The binder covered a largely nonpolar surface on the hydrogenase assembly chaperone HypC/HupF from Thermoprotei, made of one long helical face and a smaller patch of strands and loops beside it. Nonpolar side chains ran along the helical face with charged ones around them. HypC-family proteins help to assemble the metal centre of nickel-iron hydrogenases. Structures and outcomes alike were computed, not measured: each judgment of binding came from scoring the interface of a predicted complex, so whether any of these designs binds is unknown.

Target sequence: MGVPGRVVKILEEGLALVDFGGIQREVDVSFIPDVKPGDYVVVHAGVAVSRLDPQAAEEALQAWRRLLDEMDRLIEERLSEVESSARS

Starting binder, a 91-residue minibinder: SERERERARRQRAREALHDRYQRELRAELRNRLGLSPSAIEGIADILKELYELIKEAAGPDVDESIFEATMERAYESLLAKTIARVRAAAQ

Here is the predicted structure of the unmutated complex.
Amino acid sequence: MGVPGRVVKILEEGLALVDFGGIQREVDVSFIPDVKPGDYVVVHAGVAVSRLDPQAAEEALQAWRRLLDEMDRLIEERLSEVESSARS
Amino acid sequence: SERERERARRQRAREALHDRYQRELRAELRNRLGLSPSAIEGIADILKELYELIKEAAGPDVDESIFEATMERAYESLLAKTIARVRAAAQ
């Protein structure tokens, strides 16, 4: 239901930049008392709804980082194939 | 059930998002880069593959704003790399 993220910095009261494993978004953190950079939160619909244990959060963030890396590799590999086909 | 209806709405929203990026991609490739129809189809196939990867990783219940941001990243990366390759080949 919610997605784990890591607070990167506080932008202003109640608003933080949150990293979701390489994707960063502004998140309403009004409901998380004393939130600070390095905290892990669960985000739903742009709102941080709870804190999350760092170990559980890091597993989810690493999975998303691996997805982004795989996407970049797929793009490079497939573009090379399209270029080869276009030259034949 | 209501759960099934909500999942169906979410899936339709994801498909609409992919369709929007497909139209934008094809317009960029044709109008900005002048690519042949076969090259356009090949690159559009890549975007479809990226969409399927994101769907698999996200599952039915991931936050839709994260799904949208990830699609945007995938689209921007694909387009930027395509532009770079076309420009390199023109030199």

In the starting model, two binder helices and the loop between them made the interface. On helix 2, Ile43, Ile46, Leu50, Leu53, Ile54 and Ala57 followed the target's helical face from Leu79 back to Trp64, while Glu49 paired with the target's Arg78. In the loop, Asp63 reached Val3 and the backbone of Ala45. On helix 3, Ile66 rested on Val3, Phe20 and Trp64, and Leu78 on Ile75 and Leu79. Thr70 hydrogen-bonded to Trp64, and Arg73, Lys81 and Arg85 formed salt bridges with the target's acidic residues. This design was the first reference.

The first round put glutamate in place of Ser38 and glutamine in place of Ser65, and predicted affinity was essentially unchanged. Position 38, on helix 2, had no steady contact with the target before or after. At the start of helix 3, Ser65 had none either, and Gln65 only grazed the target's Ala45 and Gly46. Such slight contact probably added little. The reference stayed as it was.

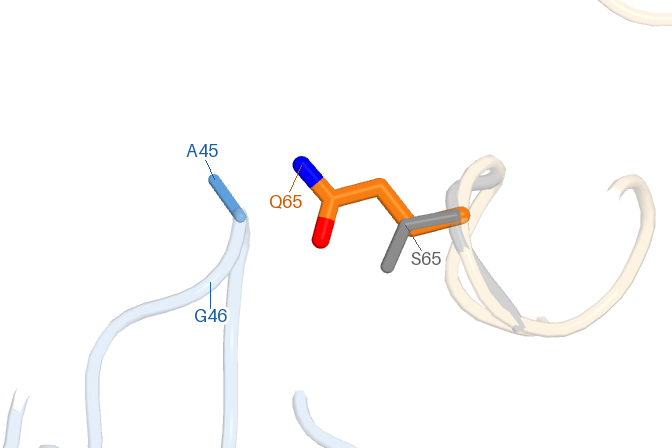
Glutamine in place of Ser65 near the target's Ala45 and Gly46, with the old side chain gray, the new one orange and the target's residues blue. Each close-up shows one of several predicted models, with close polar atoms joined by dashes; the text follows the consensus of the predictions, so the two can differ.

The next round combined glycine in place of Ala69 with tyrosine in place of Thr70, both on helix 3; the calculation tolerated the pair, and the reference was kept. Ala69 had rested on the target's Arg25, which Gly69 barely met. Thr70 had hydrogen-bonded to Trp64. Tyr70 instead bonded to the backbone of Phe20 and spread over Ile23, Trp64, Leu67 and Leu68. The larger aromatic contact may have offset what was lost, including the salt bridge between the binder's Arg73 and the target's Asp72.

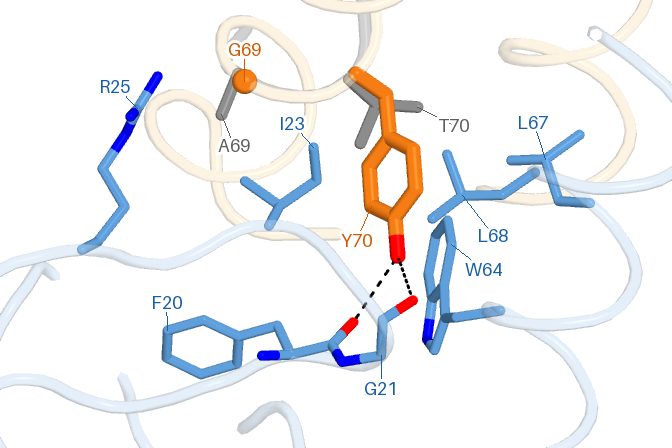
Tyrosine in place of Thr70 and glycine in place of Ala69, beside the target's Phe20, Ile23, Arg25 and Trp64.

Leucine in place of Ile66 was then tried together with lysine in place of Leu78, and the modelled interface deteriorated severely, so neither was kept. Both positions lie on helix 3. Ile66 had filled a nonpolar site formed by Val3, Phe20 and Trp64, and Leu78 had sat against Ile75 and Leu79. With the replacements, the prediction did not settle on a trustworthy placement, so no new contacts can be read. A charged lysine among nonpolar side chains is a plausible cause, but the round does not separate it from the change at 66.

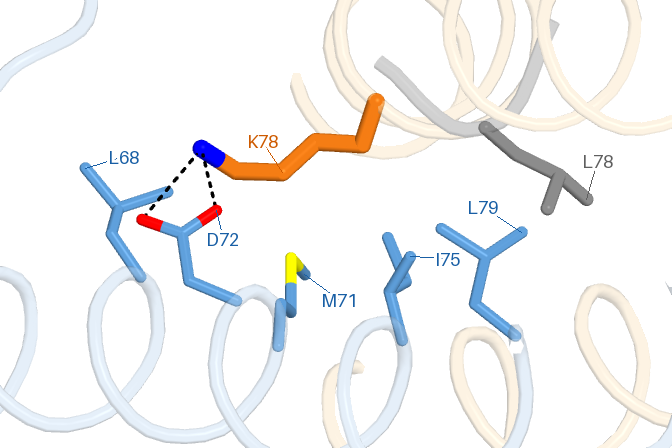
Lysine in place of Leu78, beside the target's Met71, Asp72, Ile75 and Leu79.

Glutamine in place of Ser65 came next as a single replacement, and it was predicted to be neutral; the reference did not change. Gln65 skimmed Arg25, Ala45 and Gly46 where Ser65 had made no lasting contact. Elsewhere, the binder's Leu53 gained Leu67 and Met71 while Ala57 lost Trp64. On this version of the binder, the longer polar side chain reached the loop without gripping it, which may be why it made no difference.

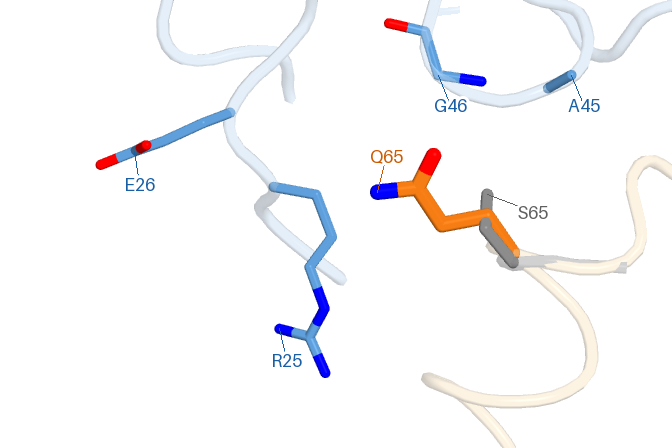
Glutamine in place of Ser65, near the target's Arg25, Glu26, Ala45 and Gly46.

A round on helix 2 placed arginine at Glu49 and histidine at Leu50, and the double replacement was predicted to bind more weakly; it was dropped. Glu49 had formed a salt bridge with the target's Arg78, whereas Arg49 brought a like charge close to it. Leu50 had nestled among Met71, Leu74 and Ile75. His50 gave up Leu74 and hydrogen-bonded to the backbone of Met71. Charge repulsion at 49 probably contributed, though the binder's Asp45 took up a salt bridge with Arg78 and the share of each replacement is unknown.

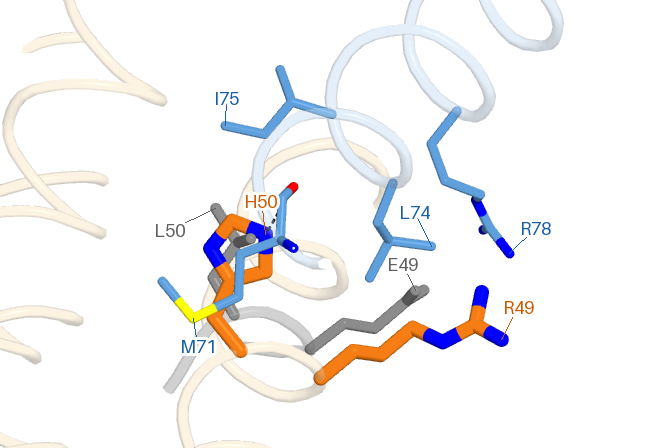
Histidine in place of Leu50 and arginine in place of Glu49, near the target's Met71, Leu74, Ile75 and Arg78.

Leucine in place of Ala13 and leucine in place of Thr70 were tested together, with no real change in predicted affinity, and the reference stood. Position 13, on helix 1, made no steady contact with the target in either form. At position 70, the hydrogen bond to Trp64 disappeared, and Leu70 lay against Ile23, Trp64 and Leu67. Added nonpolar contact may have balanced the lost polar one.

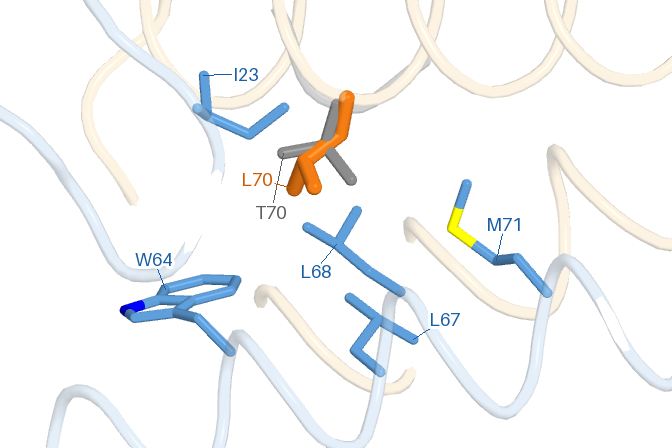
Leucine in place of Thr70, beside the target's Ile23, Trp64, Leu67, Leu68 and Met71.

Glutamate in place of Ala13 with alanine in place of Gly42 was likewise predicted to be tolerated, without displacing the reference. Residue 13 again stayed clear of the target. Gly42, on helix 2, had only brushed Val82, and Ala42 made a firmer contact there. A single added methyl group is a small gain at the end of the interface, which fits the flat result.

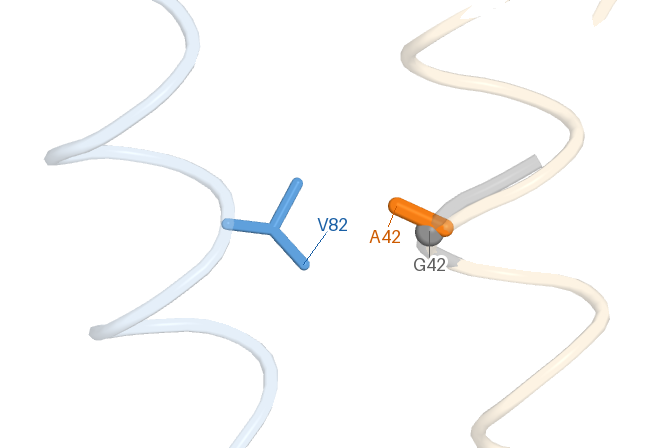
Alanine in place of Gly42, facing the target's Val82.

In the following round, glutamate replaced Ser38 and phenylalanine replaced Val62, and the pair was predicted to bind more tightly; it became the new reference. Glu38 touched nothing on the target. Val62, in the loop between helices 2 and 3, had only skimmed Val3, whereas Phe62 lay against both Val3 and Trp64. A large aromatic side chain probably suited this nonpolar corner. Since Glu38 made no contact, Phe62 is the likelier source of the gain, though glutamate was not tested alone.

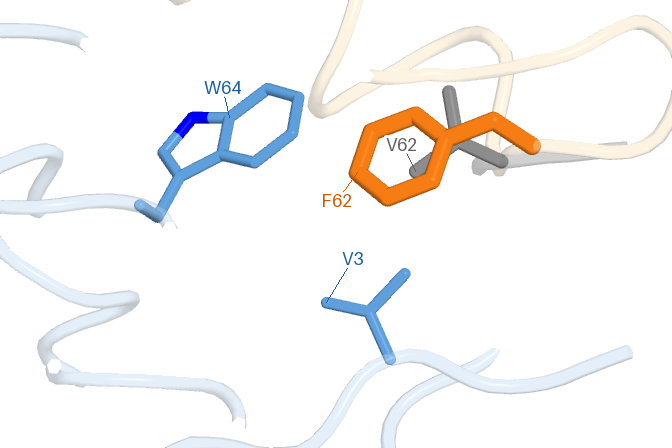
Phenylalanine in place of Val62, beside the target's Val3 and Trp64.

Valine in place of Arg85 left the predicted affinity about where it was, and Arg85 was retained. Near the end of helix 3, Arg85 had formed salt bridges with the target's Glu76 and Glu83, along with hydrogen bonds to Ser80 and the backbone of Glu76. Val85 kept only faint contact with Leu79 and Glu83. The contacts alone would suggest a loss and do not explain the result; perhaps these charged pairs contributed little at the edge.

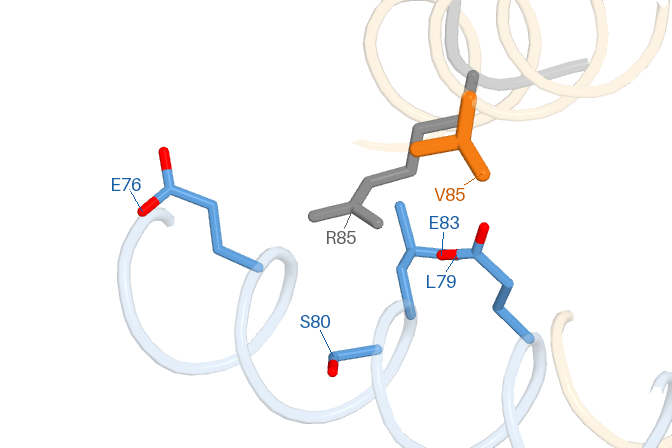
Valine in place of Arg85, near the target's Glu76, Leu79, Ser80 and Glu83.

Leucine in place of Phe62, joined by methionine in place of Ala69, was disfavored by the calculation, and the reference held. Leu62 still met Trp64 but no longer reached Val3. Met69 left Arg25, where Ala69 had rested, and turned to Phe20. The smaller, non-aromatic side chain at 62 may have filled the corner less well, but the change at 69 could also have mattered.

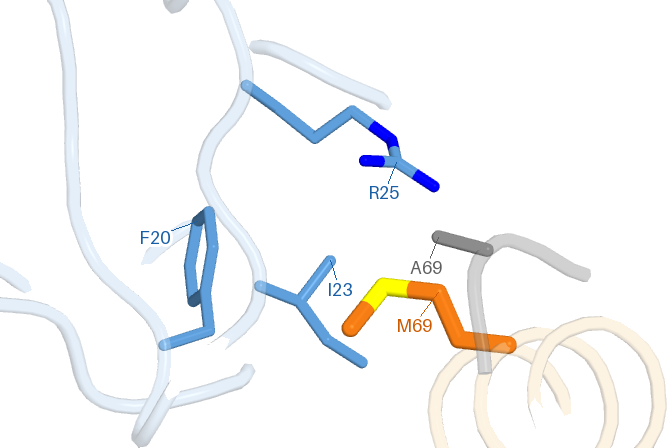
Methionine in place of Ala69, near the target's Phe20, Ile23 and Arg25.

Glutamine in place of Ala39 was paired with tyrosine in place of Thr70, and the modelled interface neither improved nor deteriorated appreciably; the reference was unchanged. On helix 2, Ala39 had grazed Val82, while Gln39 lay against the target's Ala86. Tyr70 again exchanged the hydrogen bond to Trp64 for one to the backbone of Phe20, and covered Ile23, Trp64 and Leu68. As before, tyrosine's broad ring and polar group may have made up for the lost threonine contact.

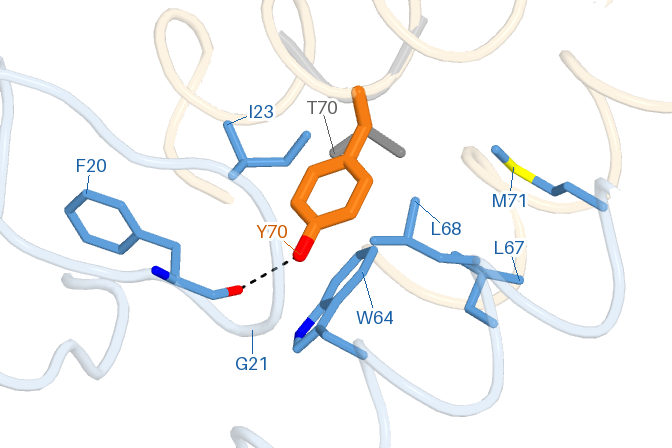
Tyrosine in place of Thr70, near the target's Phe20, Ile23, Trp64 and Leu68.

With methionine in place of Leu50 and isoleucine in place of Thr70, predicted affinity decreased, and both were set aside. Met50 kept Met71 and Ile75 but lost Leu74. Ile70 touched Ile23 and Trp64 without the hydrogen bond that Thr70 had made to Trp64. Isoleucine has no polar group to replace that bond, which may have counted against it, but the effect of Met50 cannot be separated.

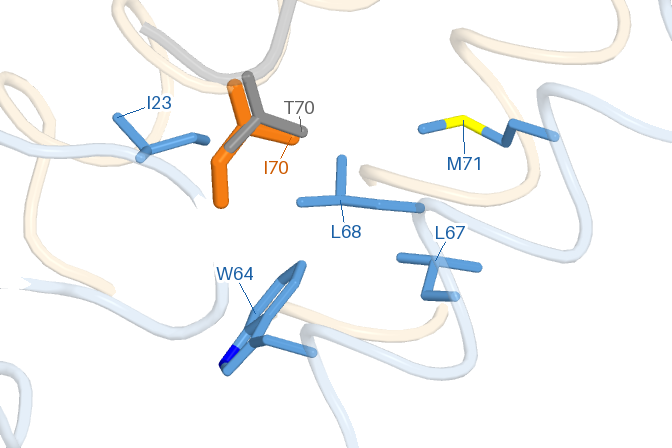
Isoleucine in place of Thr70, beside the target's Ile23, Trp64, Leu67, Leu68 and Met71.

Glutamate in place of Gly42 and valine in place of Ala58, both on helix 2, were together predicted to be damaging, so the reference remained. Glu42 lay against Val82, which Gly42 had only brushed. Val58 pressed on Trp64, where Ala58 had made slight contact, while Ala57 and Thr70 both lost their contacts with that tryptophan. The bulkier residue at 58 may have disturbed the packing around Trp64, though Glu42 may share the blame.

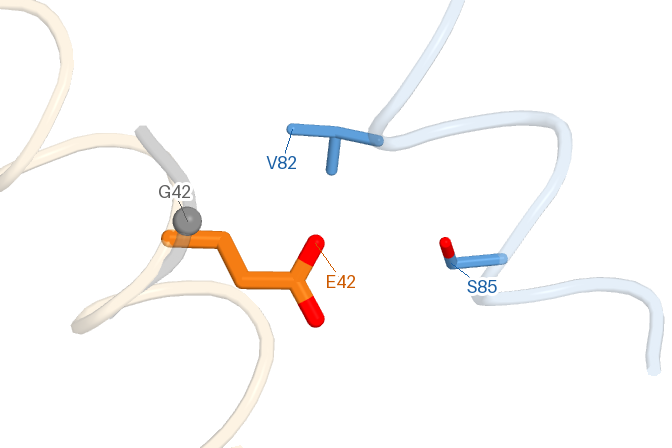
Glutamate in place of Gly42, near the target's Val82 and Ser85.

Aspartate in place of Glu72 and leucine in place of Ala74 made no clear difference to predicted affinity, and neither was adopted. On helix 3, Glu72 had formed a salt bridge with the target's Arg25; the shorter Asp72 made no steady contact. Leu74 still rested on Met71, as Ala74 had. Several helix 2 contacts also shifted, some gained and some lost, and nothing in them singles out a reason for the even result.

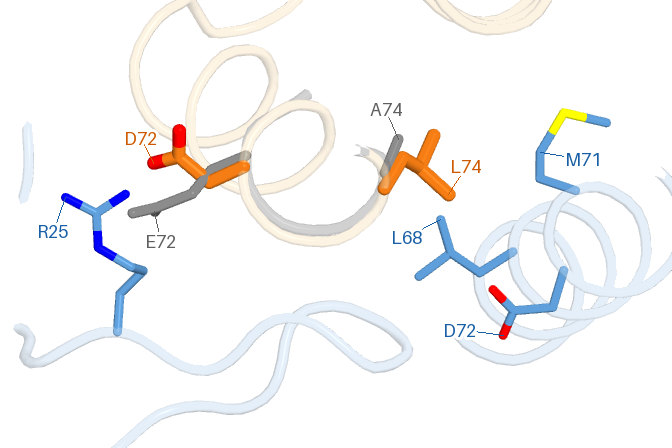
Leucine in place of Ala74 and aspartate in place of Glu72, near the target's Arg25, Leu68, Met71 and Asp72.

Methionine in place of Phe62, tested alone, was predicted to bind more weakly, and phenylalanine stayed. Met62 kept its contact with Trp64 but lost Val3, and the neighbouring Asp63 let go of Val3 as well. A flexible, non-aromatic chain probably covered this corner less well than the phenylalanine ring.

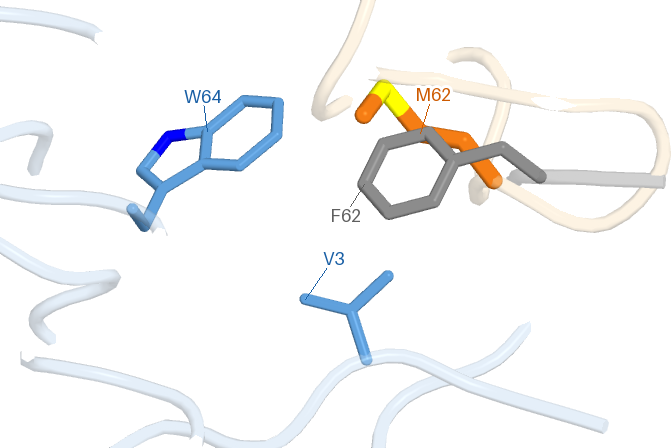
Methionine in place of Phe62, beside the target's Val3 and Trp64.

Leucine in place of Thr70 returned, this time alone and on the reference carrying Phe62, and the calculation disfavored it; Thr70 was kept. Leu70 gained Ile23 and Leu67 but gave up the hydrogen bond to Trp64, while the binder's Lys81 lost its salt bridge with Asp72. The missing polar contacts may explain the drop. Yet leucine had been tolerated here earlier, alongside Leu13 and before Phe62, so its effect seems to depend on the surrounding design.

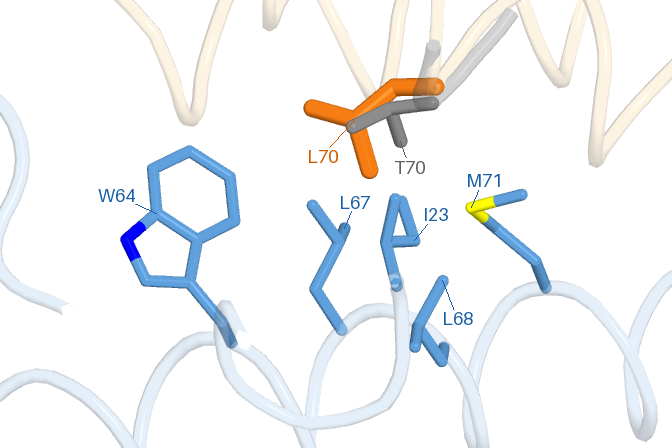
Leucine in place of Thr70 on the later reference, near the target's Ile23, Trp64, Leu67, Leu68 and Met71.

Methionine in place of Leu53 was predicted to be advantageous and became the reference. In the middle of helix 2, Leu53 had touched only Glu70, while Met53 lay against Leu67, Glu70 and Met71. The longer, flexible side chain probably made better use of this nonpolar stretch. Contact count cannot be the whole story, since Leu53 had itself reached Leu67 and Met71 in some earlier models without a predicted gain.

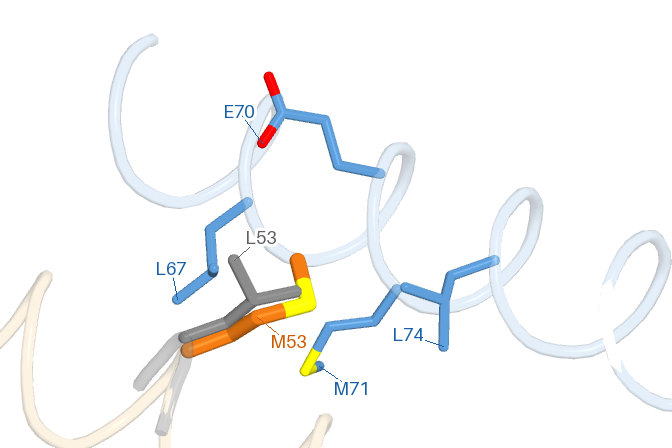
Methionine in place of Leu53, near the target's Leu67, Glu70, Met71 and Leu74.

Aspartate in place of Glu64 and glutamine in place of Ser65, at the start of helix 3, were then combined, and the modelled interface improved; both were carried into the reference. Residue 64 had no steady contact with the target in either form. Ser65 had skimmed Arg25, whereas Gln65 now rested on Ala45 and hydrogen-bonded to the backbone of Gly46. That firmer polar contact may account for the gain. Glutamine alone had been neutral on the starting design, so Asp64 or the altered surroundings may also have mattered.

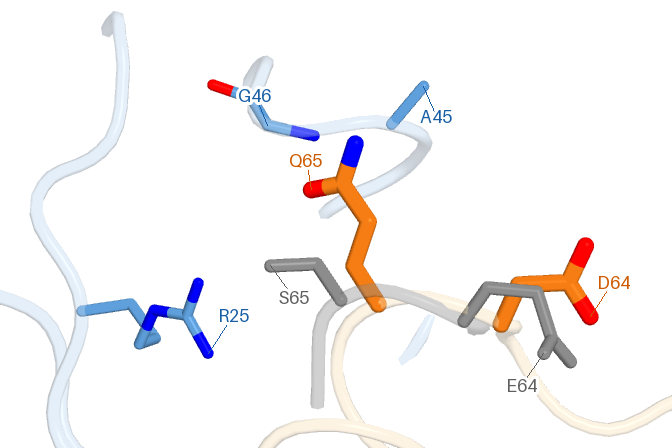
Glutamine in place of Ser65 and aspartate in place of Glu64, near the target's Arg25, Ala45 and Gly46.

This last reference was the best design overall, and it was predicted to bind far more tightly than the starting one. It carried Glu38, Met53, Phe62, Asp64 and Gln65.

Final binder: SERERERARRQRAREALHDRYQRELRAELRNRLGLSPEAIEGIADILKELYEMIKEAAGPDFDDQIFEATMERAYESLLAKTIARVRAAAQ

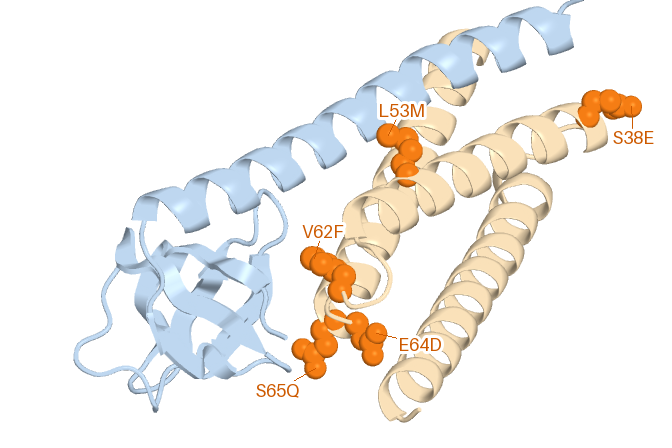
The whole final complex, with the target pale blue, the binder pale orange and the side chains that differ from the start shown as orange spheres.

For this target, the predictions favored a binder that laid a nonpolar helix along the face from Trp64 to Leu79. Ile43, Ile46, Leu50, Met53, Ile54 and Ala57 did this on helix 2, with Ile66, Ala74 and Leu78 adding to it from helix 3. Of these, only position 53 was tested alone, and there methionine was preferred to leucine. Polar or charged replacements at 50 and 78 appeared only in pairs that fared worse, so they are best avoided, with that doubt attached.

The corner formed by the target's Val3 and Trp64 favored phenylalanine at position 62: methionine was worse alone, and leucine was worse alongside another replacement. At position 70, a side chain able to hydrogen-bond looked safest. Threonine was kept and tyrosine was tolerated in two pairs, while leucine gave mixed results and isoleucine was disfavored together with Met50. Near Ala45 and Gly46, glutamine at 65 was neutral at first and part of a gain later, so its value seems to depend on its surroundings.

Charge should complement the target. An acidic residue at 49 suits Arg78, and arginine there was part of a damaging pair. Basic residues at 73 and 81 face Asp72 and Glu76 but were never replaced. Not every salt bridge mattered equally: losing those of Arg85 cost nothing appreciable in the calculation. Added bulk at 58, beside Trp64, also deserves caution, although it was tested only together with Glu42.